# Reading an antibody interface on a helix-turn-helix protein

A histidine sits beside an aspartate in a loop between helices of our target, a helix-turn-helix protein from Hyphomicrobiales. An antibody Fv is modelled against this loop and the surrounding surface. Every structure here is computed, and every verdict on binding comes from assessing those models rather than from measurement.

Target: MTTAAQLAQWRDKAGVTPVQMAAAMGISPAIYADLEAGTLPIEPIHGVAAKWALLRIAVETHDGEIAAMDTELLQLVLAASRLIGRLGDTCG

Starting Fv: VH: QVQLVESGPGLVQPSQSLSITCTVSGFSMKYAHMHWVRQSPGKGLEWLGVISSEDELGYNAAFISRLSITKDNSKSQVFFKMNSLQPNDTAVYYCDRGRSPRGRMDYWGQGTLVTVSA VL: DVLMTQSPLSLPVSLGDQASISCRSSQTLLDSDGNTYLEWYLQKPGQSPKLLIYKVSERRYGVPDRFSGSGSGTDFTLKISRVEAEDLGVYYCFQGSHLPYTFGGGTKLEIK

Folding the sequences together gives this model.
């Protein structure tokens, strides 16, 4: 479950502003600010959007550590990468 | 894959201006905080300034009157201009990508030597 | 300006030794936001500085765990548990808490 403290920690470690994080999540800056402040409840869709944002920022900054901050995201990315690599095996 | 390349004049006459272009590749300028640092035998490493990912400027007060940092995200370039150079401005000038406007400079160019003749 | 004082200036070691490098600031690096913006860089001969540690103790991805940072307030330490040849060079501390941001004078880690 993603928490407001976790959002703040992720954003800080990723090195982006609240406006930039909101844009990467596909939500308004006002909504993001309320999520990070804890005045708006974090729903599962916000957690998913935050993980997507981390992945996008990691790629754009050339910094895989950003995507590794969440274990579920990291595991999913590694598993997906392995499955995608099997496509190259069949084209061999 | 990540590369930062400083392109500067090498030799500068006293009281003239210095212009250095930093060209980056391998990361998006969208989230990059671009710092400038110089290194000289007499003063060591000196932080000069930063332009944030959102175009906010931070300058070292000792240089603020003669320093200008700008960028062009579409060209992945950062521009450093410093006026009124003197011989003690002789240094290697670095362009750095920071993960923070406060530092965390995780990629550095090779630096460009600028010599101010006596 | 915040003065960053490193000691020792030169630290001769044998490979496999533990090394400890000190950095002291002229004022607290604890910022009002609760963070301490203290970083360590290594510059090997002929190379640009490379980030090792940020926020006192956070290792940059890819930095071996034999490097550890600690400290608070005005006193900070970088430790290398087992020095290897690739660790030789000049170590700089840096503070991003107070403008202008400043570097220490460096500590040269070299073979005895």
């Amino acid at each position: 479950m993603t928490t407001a403290a976790q959002l703040a920690q992720w954003r800080d470690k990723a090195g982006v502003t609240p406006v930039q994080m909101a844009a990467a999540m596909g939500i308004s800056p006002a909504i993001y600010a309320d999520l990070e402040a804890g005045t708006l409840p974090i729903e599962p869709i916000h957690g998913v959007a935050a993980k997507w944002a981390l992945l996008r920022i990691a790629v754009e900054t050339h910094d895989g550590e950003i995507a590794a901050m969440d274990t579920e995201l990291l595991q999913l990315v590694l598993a997906a990468s392995r499955l995608i690599g099997r496509l190259g095996d069949t084209c061999g | 894959q990540v590369q930062l390349v400083e392109s500067g004049p090498g030799l500068v006459q006293p009281s003239q201006s210095l212009s250095i272009t930093c060209t980056v590749s391998g990361f998006s300028m969208k989230y990059a905080h671009m710092h400038w640092v110089r290194q000289s035998p007499g003063k060591g490493l000196e932080w000069l300034g930063v332009i944030s990912s959102e175009d906010e400027l931070g300058y070292n007060a000792a240089f603020i009157s003669r320093l200008s940092i700008t960028k062009d995200n579409s060209k992945s370039q950062v521009f450093f201009k410093m006026n009124s150079l003197q011989p003690n401005d002789t240094a290697v000038y670095y362009c750095d990508r920071g993960r923070s406007p406060r530092g965390r400079m995780d990629y550095w160019g090779q630096g460009t030597l600028v010599t101010v003749s006596a | 300006d915040v003065l960053m004082t490193q000691s020792p200036l030169s630290l001769p070691v044998s490979l496999g030794d533990q090394a400890s490098i000190s950095c002291r600031s002229s004022q607290t690096l604890l910022d009002s936001d609760g963070n301490t913006y203290l970083e360590w860089y290594l510059q090997k001969p002929g190379q640009s500085p490379k980030l090792l540690i940020y926020k006192v103790s956070e290792r940059r991805y890819g930095v071996p765990d034999r490097f550890s940072g600690s400290g608070s307030g005005t006193d900070f330490t970088l430790k290398i548990s087992r020095v290897e040849a690739e660790d030789l060079g000049v170590y700089y501390c840096f503070q991003g808490s107070h403008l202008p941001y400043t570097f220490g004078g460096g500590t040269k880690l070299e073979i005895k």

Numbering runs sequentially along each chain, not by an antibody scheme. Residues labelled heavy-chain or light-chain, and all mutations, belong to the binder; other residues are the target's. The starting Fv is our first running best.

## 1. Heavy-chain p.Lys30Arg + light-chain p.Tyr54Pro

The CDR-H1 lysine forms a salt bridge with Glu60 and a backbone hydrogen bond to Gln20; the framework tyrosine grazes Glu65. Does a different positive side chain matter?

Prediction: The ranking holds level, and the running best stays. Arginine repeats lysine's interactions, while proline gives up only a marginal contact.

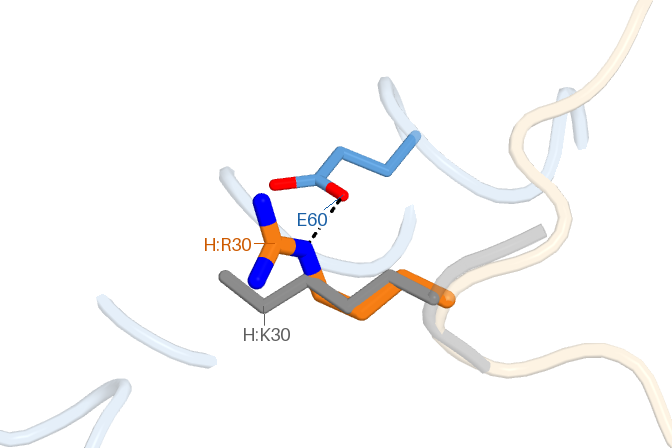
Heavy-chain p.Lys30Arg beside Glu60, with the old side chain gray, the new orange and target residues blue. The close-ups each come from a single predicted structure, whose polar contacts are dashed; the text follows the consensus of the predictions, so the two can differ.

## 2. Heavy-chain p.Ser53Leu + p.Glu54Gln + p.Arg104Tyr

In CDR-H2, the serine hydrogen-bonds to Gln20 and the glutamate to Thr17; the CDR-H3 arginine bonds to Lys13's backbone. What happens when all three change?

Prediction: The variant ranks far lower and is dropped. No reliable docking emerges, so lost hydrogen bonds are only a possible explanation.

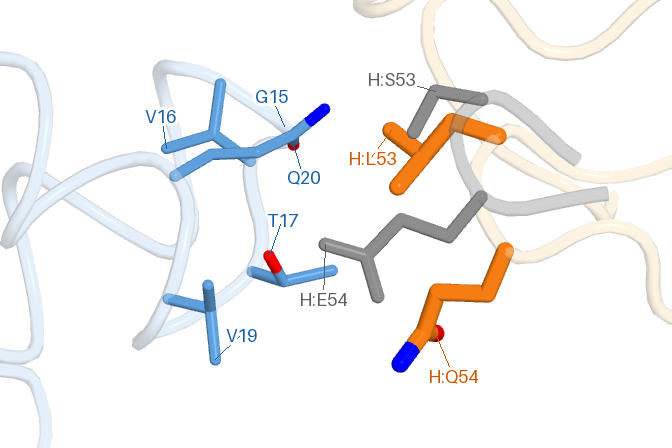
Heavy-chain p.Ser53Leu + p.Glu54Gln near Thr17 and Gln20.

## 3. Light-chain p.Glu58Asp + p.Arg59Tyr

The CDR-L2 glutamate pairs with Lys13, and the arginine brushes Glu65. How do a shorter acid and an aromatic neighbor fare?

Prediction: Modelled binding is essentially unchanged, so neither is adopted. Aspartate still reaches Lys13, and tyrosine stays as peripheral as arginine.

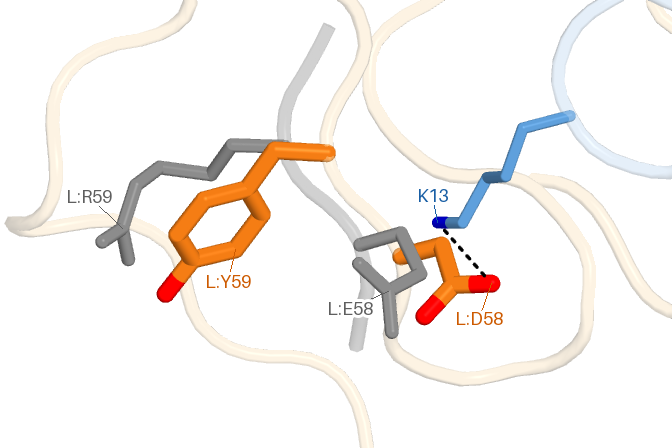
Light-chain p.Glu58Asp + p.Arg59Tyr with Lys13.

## 4. Heavy-chain p.Arg97Leu + p.Tyr107Trp

This CDR-H3 arginine hydrogen-bonds to Thr61's backbone, while the tyrosine skims His62. Does greasier chemistry suit the spot?

Prediction: The pair is predicted to weaken binding and is discarded. Leucine loses touch with the target, and tryptophan only grazes Thr61. Leucine's side chain cannot donate a hydrogen bond, which may explain the decline.

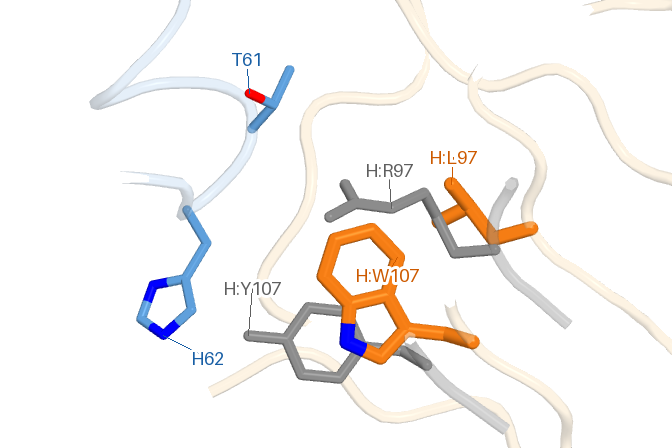
Heavy-chain p.Arg97Leu + p.Tyr107Trp near Thr61 and His62.

## 5. Heavy-chain p.Lys30Tyr + p.Gly58Ala

The lysine engages Glu60 and Gln20; the CDR-H2 glycine has no lasting partner. What comes of trading charge for a ring?

Prediction: This variant ranks higher and becomes the running best. Tyrosine gives up the salt bridge but keeps the backbone bond and rests against Gln20. Heavy-chain Tyr107 gains a bond to His62's backbone. The added packing plausibly helps, though the noncontacting alanine may contribute.

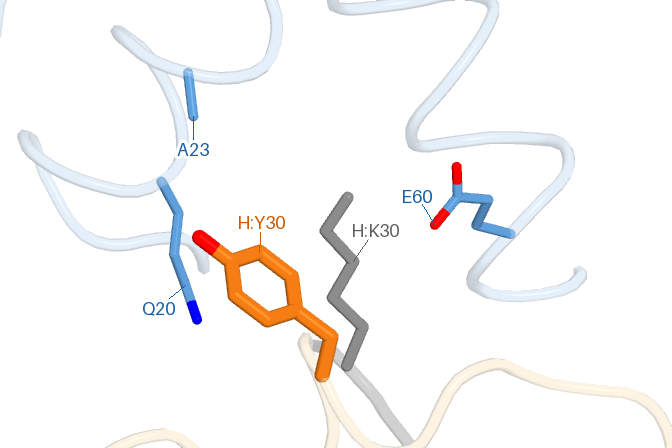
Heavy-chain p.Lys30Tyr with Gln20, Ala23 and Glu60.

## 6. Heavy-chain p.Glu54Trp + p.Arg99Trp

The glutamate bonds to Thr17. The CDR-H3 arginine bonds to Ala14's backbone, leans on Thr61 and pairs with Asp63. Can large rings take over?

Prediction: The ranking falls steeply, and we keep the running best. The model finds no convincing placement; excess bulk or lost polar pairing could be responsible.

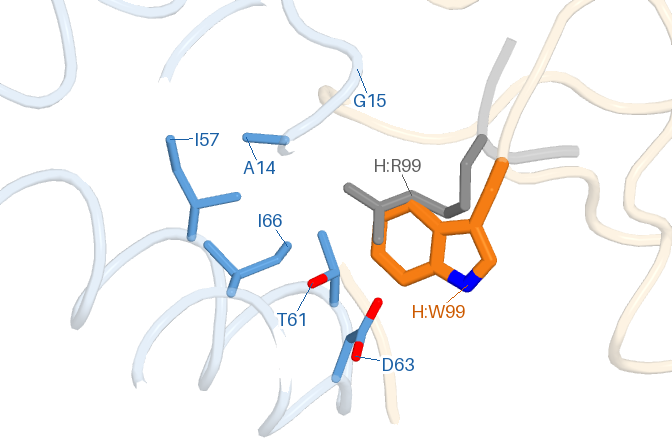
Heavy-chain p.Arg99Trp near Ala14, Thr61 and Asp63.

## 7. Heavy-chain p.Ala32Arg + p.Asp55Gly

Neither the CDR-H1 alanine nor the CDR-H2 aspartate holds a contact. Can changing them make a difference?

Prediction: Together they are predicted to strengthen binding greatly, and both carry forward. The new arginine bonds to Ala14's backbone, lies against Thr61 and pairs with Asp63; glycine makes no contact. Heavy-chain Arg97 also pairs with Asp63, while heavy-chain Arg99 shifts its backbone partner from Ala14 to Lys13. Positive groups gathering around an acid and backbone carbonyls probably explain the gain.

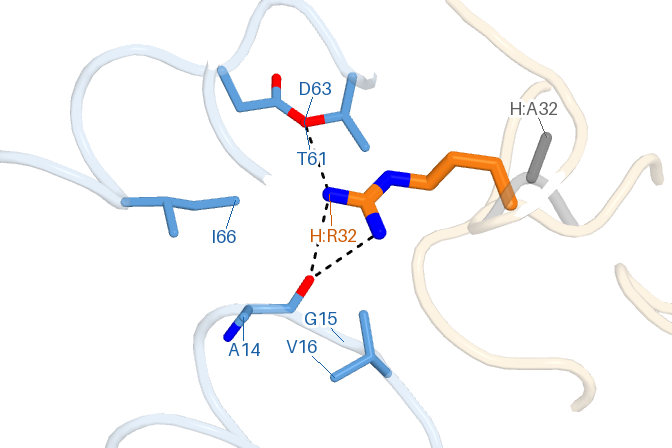
Heavy-chain p.Ala32Arg with Ala14, Thr61 and Asp63.

## 8. Heavy-chain p.Arg32Ala + light-chain p.Tyr61Arg

The arginine touches Ala14, Thr61 and Asp63; the CDR-L2 tyrosine rests on Glu65. Can the positive charge move between chains?

Prediction: The variant ranks far lower and is set aside. Alanine reaches nothing, heavy-chain Arg97 loses Asp63, and light-chain Arg61 meets Glu65 without a salt bridge. Placement seems to matter more than net charge.

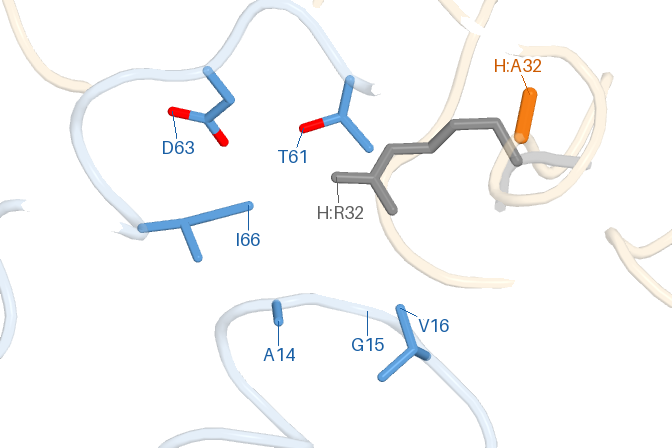
Heavy-chain p.Arg32Ala near Ala14, Thr61 and Asp63.

## 9. Heavy-chain p.Arg32Ala + light-chain p.Asp31Ala

The same arginine, spanning Ala14, Thr61 and Asp63, now changes alongside a CDR-L1 aspartate that has no target partner. What do you expect?

Prediction: Computed binding weakens sharply, and neither mutation stays. The arginine's contacts vanish, although heavy-chain Arg104 gains a salt bridge with Glu65. Two large losses sharing this reversion, both retaining heavy-chain Gly55, point strongly to heavy-chain Arg32.

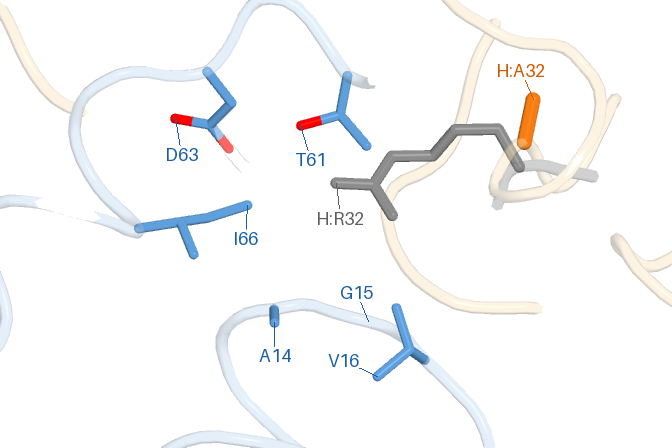
Heavy-chain p.Arg32Ala with Ala14, Val16 and Asp63.

## 10. Heavy-chain p.Arg99Asp + light-chain p.Glu58Gln + p.Tyr61Arg

The arginine pairs with Asp63 and Glu65 and bonds to Lys13's backbone. The glutamate pairs with Lys13, and the tyrosine touches Glu65. How does redistributing charge play out?

Prediction: It ranks far lower, leaving the running best in place. The new aspartate faces Asp63, probably repelling it, and heavy-chain Arg32 and Arg97 lose their bridges there. Glutamine merely brushes Lys13. Light-chain Arg61 does pair with Asp63, apparently without compensating.

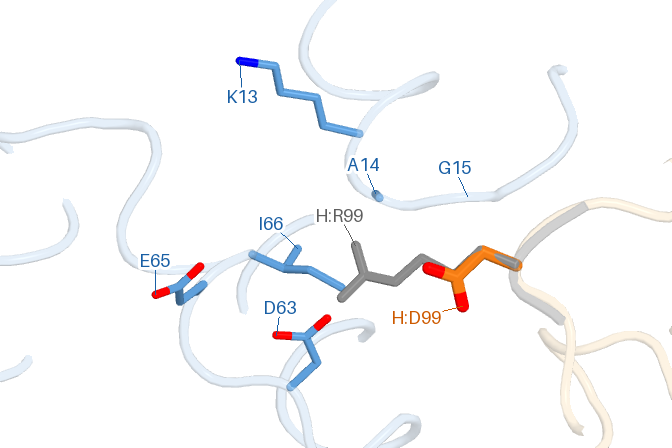
Heavy-chain p.Arg99Asp near Lys13, Asp63 and Glu65.

## 11. Heavy-chain p.Arg104Lys + light-chain p.Tyr61Phe

The arginine bonds to the backbones of Asp12 and Lys13; the tyrosine lies against Glu65. Are close relatives interchangeable here?

Prediction: The ranking hardly moves, and nothing is carried forward. Phenylalanine keeps the Glu65 contact, while lysine lets go of the target. Those backbone bonds and the tyrosine hydroxyl thus appear dispensable.

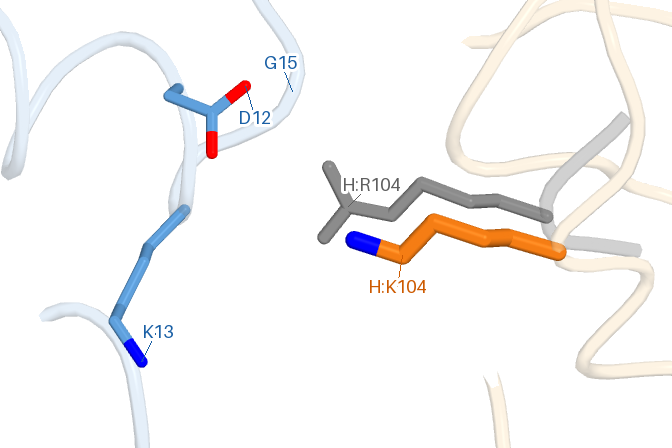
Heavy-chain p.Arg104Lys near Asp12 and Lys13.

## 12. Heavy-chain p.Tyr31Trp + p.Gly98Ala + light-chain p.Arg60Phe

The CDR-H1 tyrosine nestles among Val16, Gln20, Ile57, Glu60 and Thr61. The CDR-H3 glycine and CDR-L2 arginine lack stable contacts. How does a larger ring fit?

Prediction: The set is predicted to strengthen binding and becomes the running best. Tryptophan keeps those neighbors, reaches Arg56 and hydrogen-bonds to Glu60; the other new residues stay off the target. Heavy-chain Arg104 gains a bridge to Asp12 as light-chain Glu58 loses its bridge to Lys13. Fuller packing is a likely cause, though not isolated.

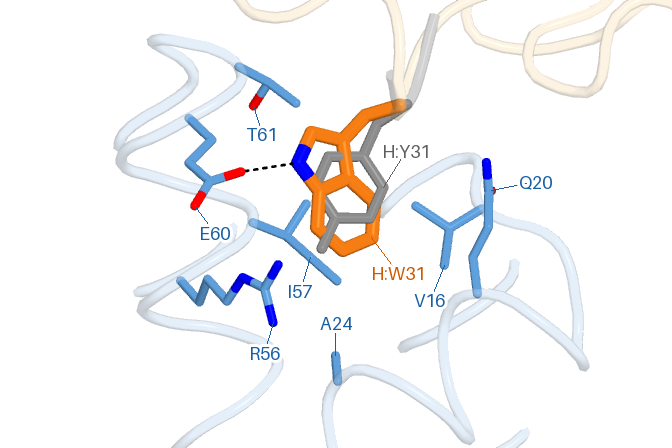
Heavy-chain p.Tyr31Trp among Val16, Arg56, Ile57 and Glu60.

## 13. Heavy-chain p.Arg99Pro + light-chain p.Tyr61Phe

The arginine engages Lys13, Asp63 and Glu65, and the tyrosine touches Glu65. What does a rigid residue do in CDR-H3?

Prediction: The variant drops far down the ranking and is rejected. Proline rests on Gly15 but offers the acids nothing. Since phenylalanine keeps its contact and was tolerated earlier, proline is the likelier cause.

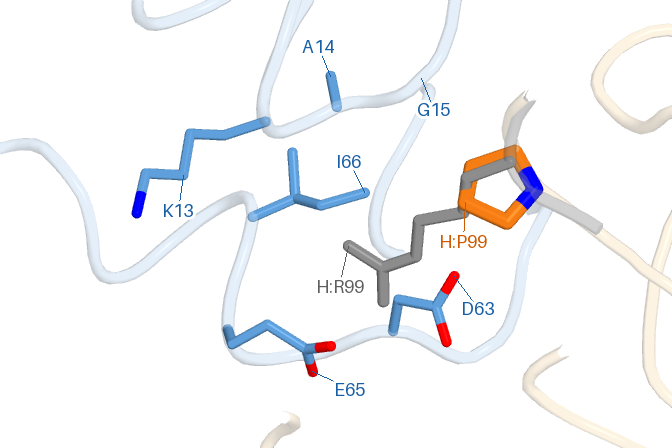
Heavy-chain p.Arg99Pro near Gly15, Asp63 and Glu65.

## 14. Heavy-chain p.Tyr30Ala + light-chain p.Tyr61Thr

The first tyrosine lies against Gln20 and bonds to it through its backbone; the second touches Glu65. Will smaller side chains serve?

Prediction: Weaker binding is predicted, so both tyrosines remain. Threonine still meets Glu65. Alanine keeps the backbone bond but loses the packing, and heavy-chain Trp31 loses its bond to Glu60, suggesting a looser CDR-H1 fit.

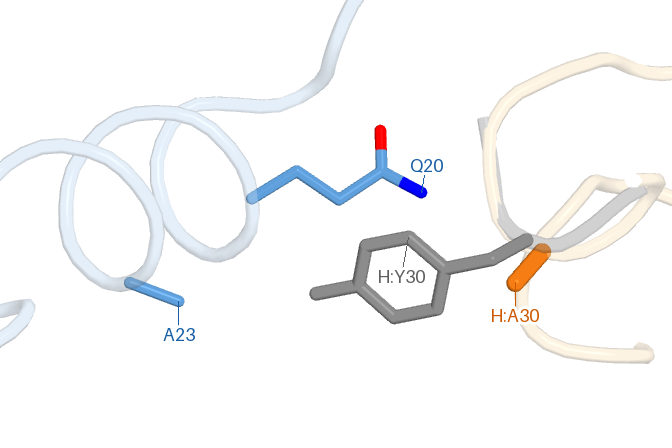
Heavy-chain p.Tyr30Ala beside Gln20 and Ala23.

## 15. Heavy-chain p.Phe27Asn + p.Ser53Gly + p.Arg99Ser

The CDR-H1 phenylalanine leans on Thr61, the serine bonds to Gln20, and the arginine engages Lys13, Asp63 and Glu65. What follows from shortening all three?

Prediction: This combination ranks far lower and is not kept. Each replacement makes only glancing contact. Losing the arginine's salt bridges fits the other results at that position, but the blame cannot be divided.

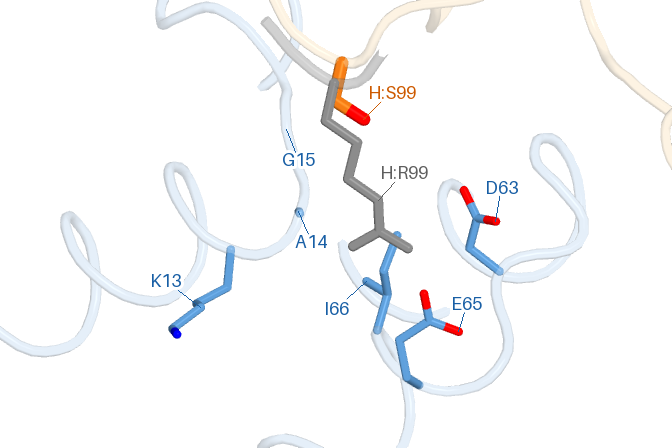
Heavy-chain p.Arg99Ser near Gly15, Asp63 and Glu65.

## 16. Heavy-chain p.Tyr30Asn + p.Arg97Tyr

The tyrosine holds Gln20, while the arginine bonds to Thr61's backbone and pairs with Asp63. Can other polar residues do these jobs?

Prediction: Binding is predicted to weaken greatly, and the running best stands. Asparagine only skims Gln20, and the new tyrosine only skims Thr61. Heavy-chain Arg32 also loses its bridge to Asp63, hinting that the arginines support one another.

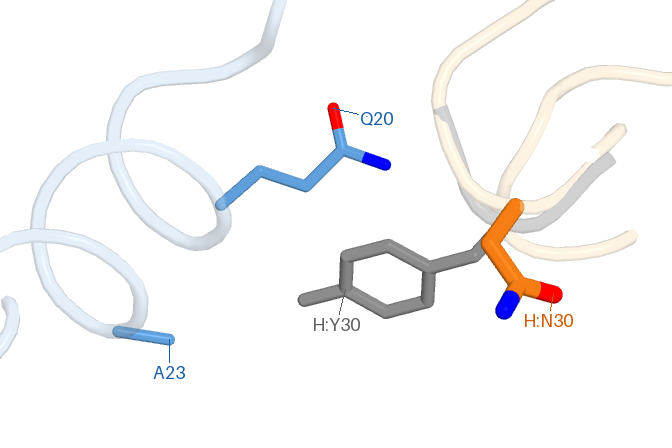
Heavy-chain p.Tyr30Asn beside Gln20 and Ala23.

## 17. Heavy-chain p.Trp31Lys + p.Arg104Glu

The tryptophan sits among Val16, Ile57 and their neighbors, bonding to Glu60; the arginine engages Asp12 and Lys13. How do these charge changes fare?

Prediction: The variant ranks far lower and is discarded, with no trustworthy complex to inspect. Lysine may fill the ring's space poorly, and glutamate may repel Asp12.

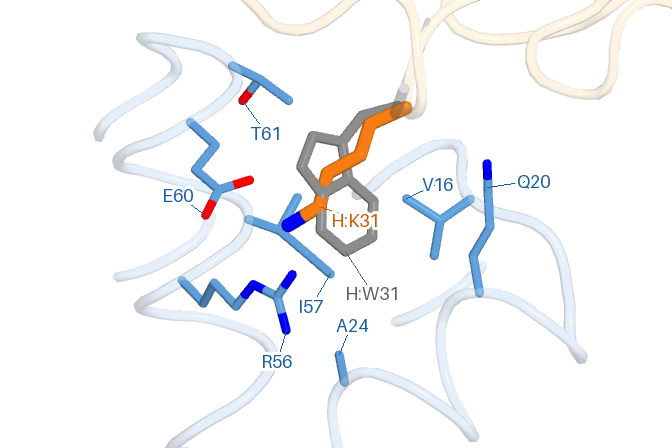
Heavy-chain p.Trp31Lys near Val16, Ile57 and Glu60, with the variant laid onto the earlier design's pose.

## What does this target want?

Variant 12 is the overall best, ranking far above the start with a confidently modelled interface. It carries heavy-chain p.Lys30Tyr + p.Tyr31Trp + p.Ala32Arg + p.Asp55Gly + p.Gly58Ala + p.Gly98Ala and light-chain p.Arg60Phe.

Final Fv: VH: QVQLVESGPGLVQPSQSLSITCTVSGFSMYWRHMHWVRQSPGKGLEWLGVISSEGELAYNAAFISRLSITKDNSKSQVFFKMNSLQPNDTAVYYCDRARSPRGRMDYWGQGTLVTVSA VL: DVLMTQSPLSLPVSLGDQASISCRSSQTLLDSDGNTYLEWYLQKPGQSPKLLIYKVSERFYGVPDRFSGSGSGTDFTLKISRVEAEDLGVYYCFQGSHLPYTFGGGTKLEIK

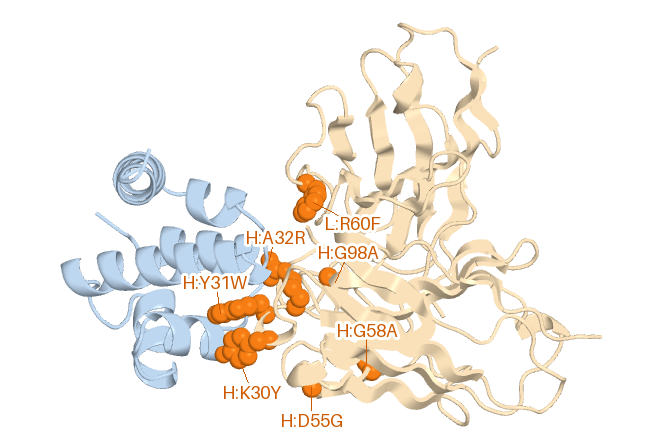
The final complex, target pale blue and binder pale orange, with side chains that differ from the start as orange spheres.

The predictions favor arginines at heavy-chain 32, 97 and 99, surrounding Asp63 and bonding to nearby target backbone. They also favor aromatics in CDR-H1: tyrosine at heavy-chain 30 against Gln20, and tryptophan at heavy-chain 31 between Val16, Ile57 and Glu60.

Heavy-chain Phe27, Ser53 and Glu54 seem worth keeping, though each changed only alongside other contact residues. Conservative swaps appear tolerated at heavy-chain 104 and light-chain 58 and 61. The models argue against removing the central arginines, shrinking the CDR-H1 rings, or placing an acid opposite Asp63.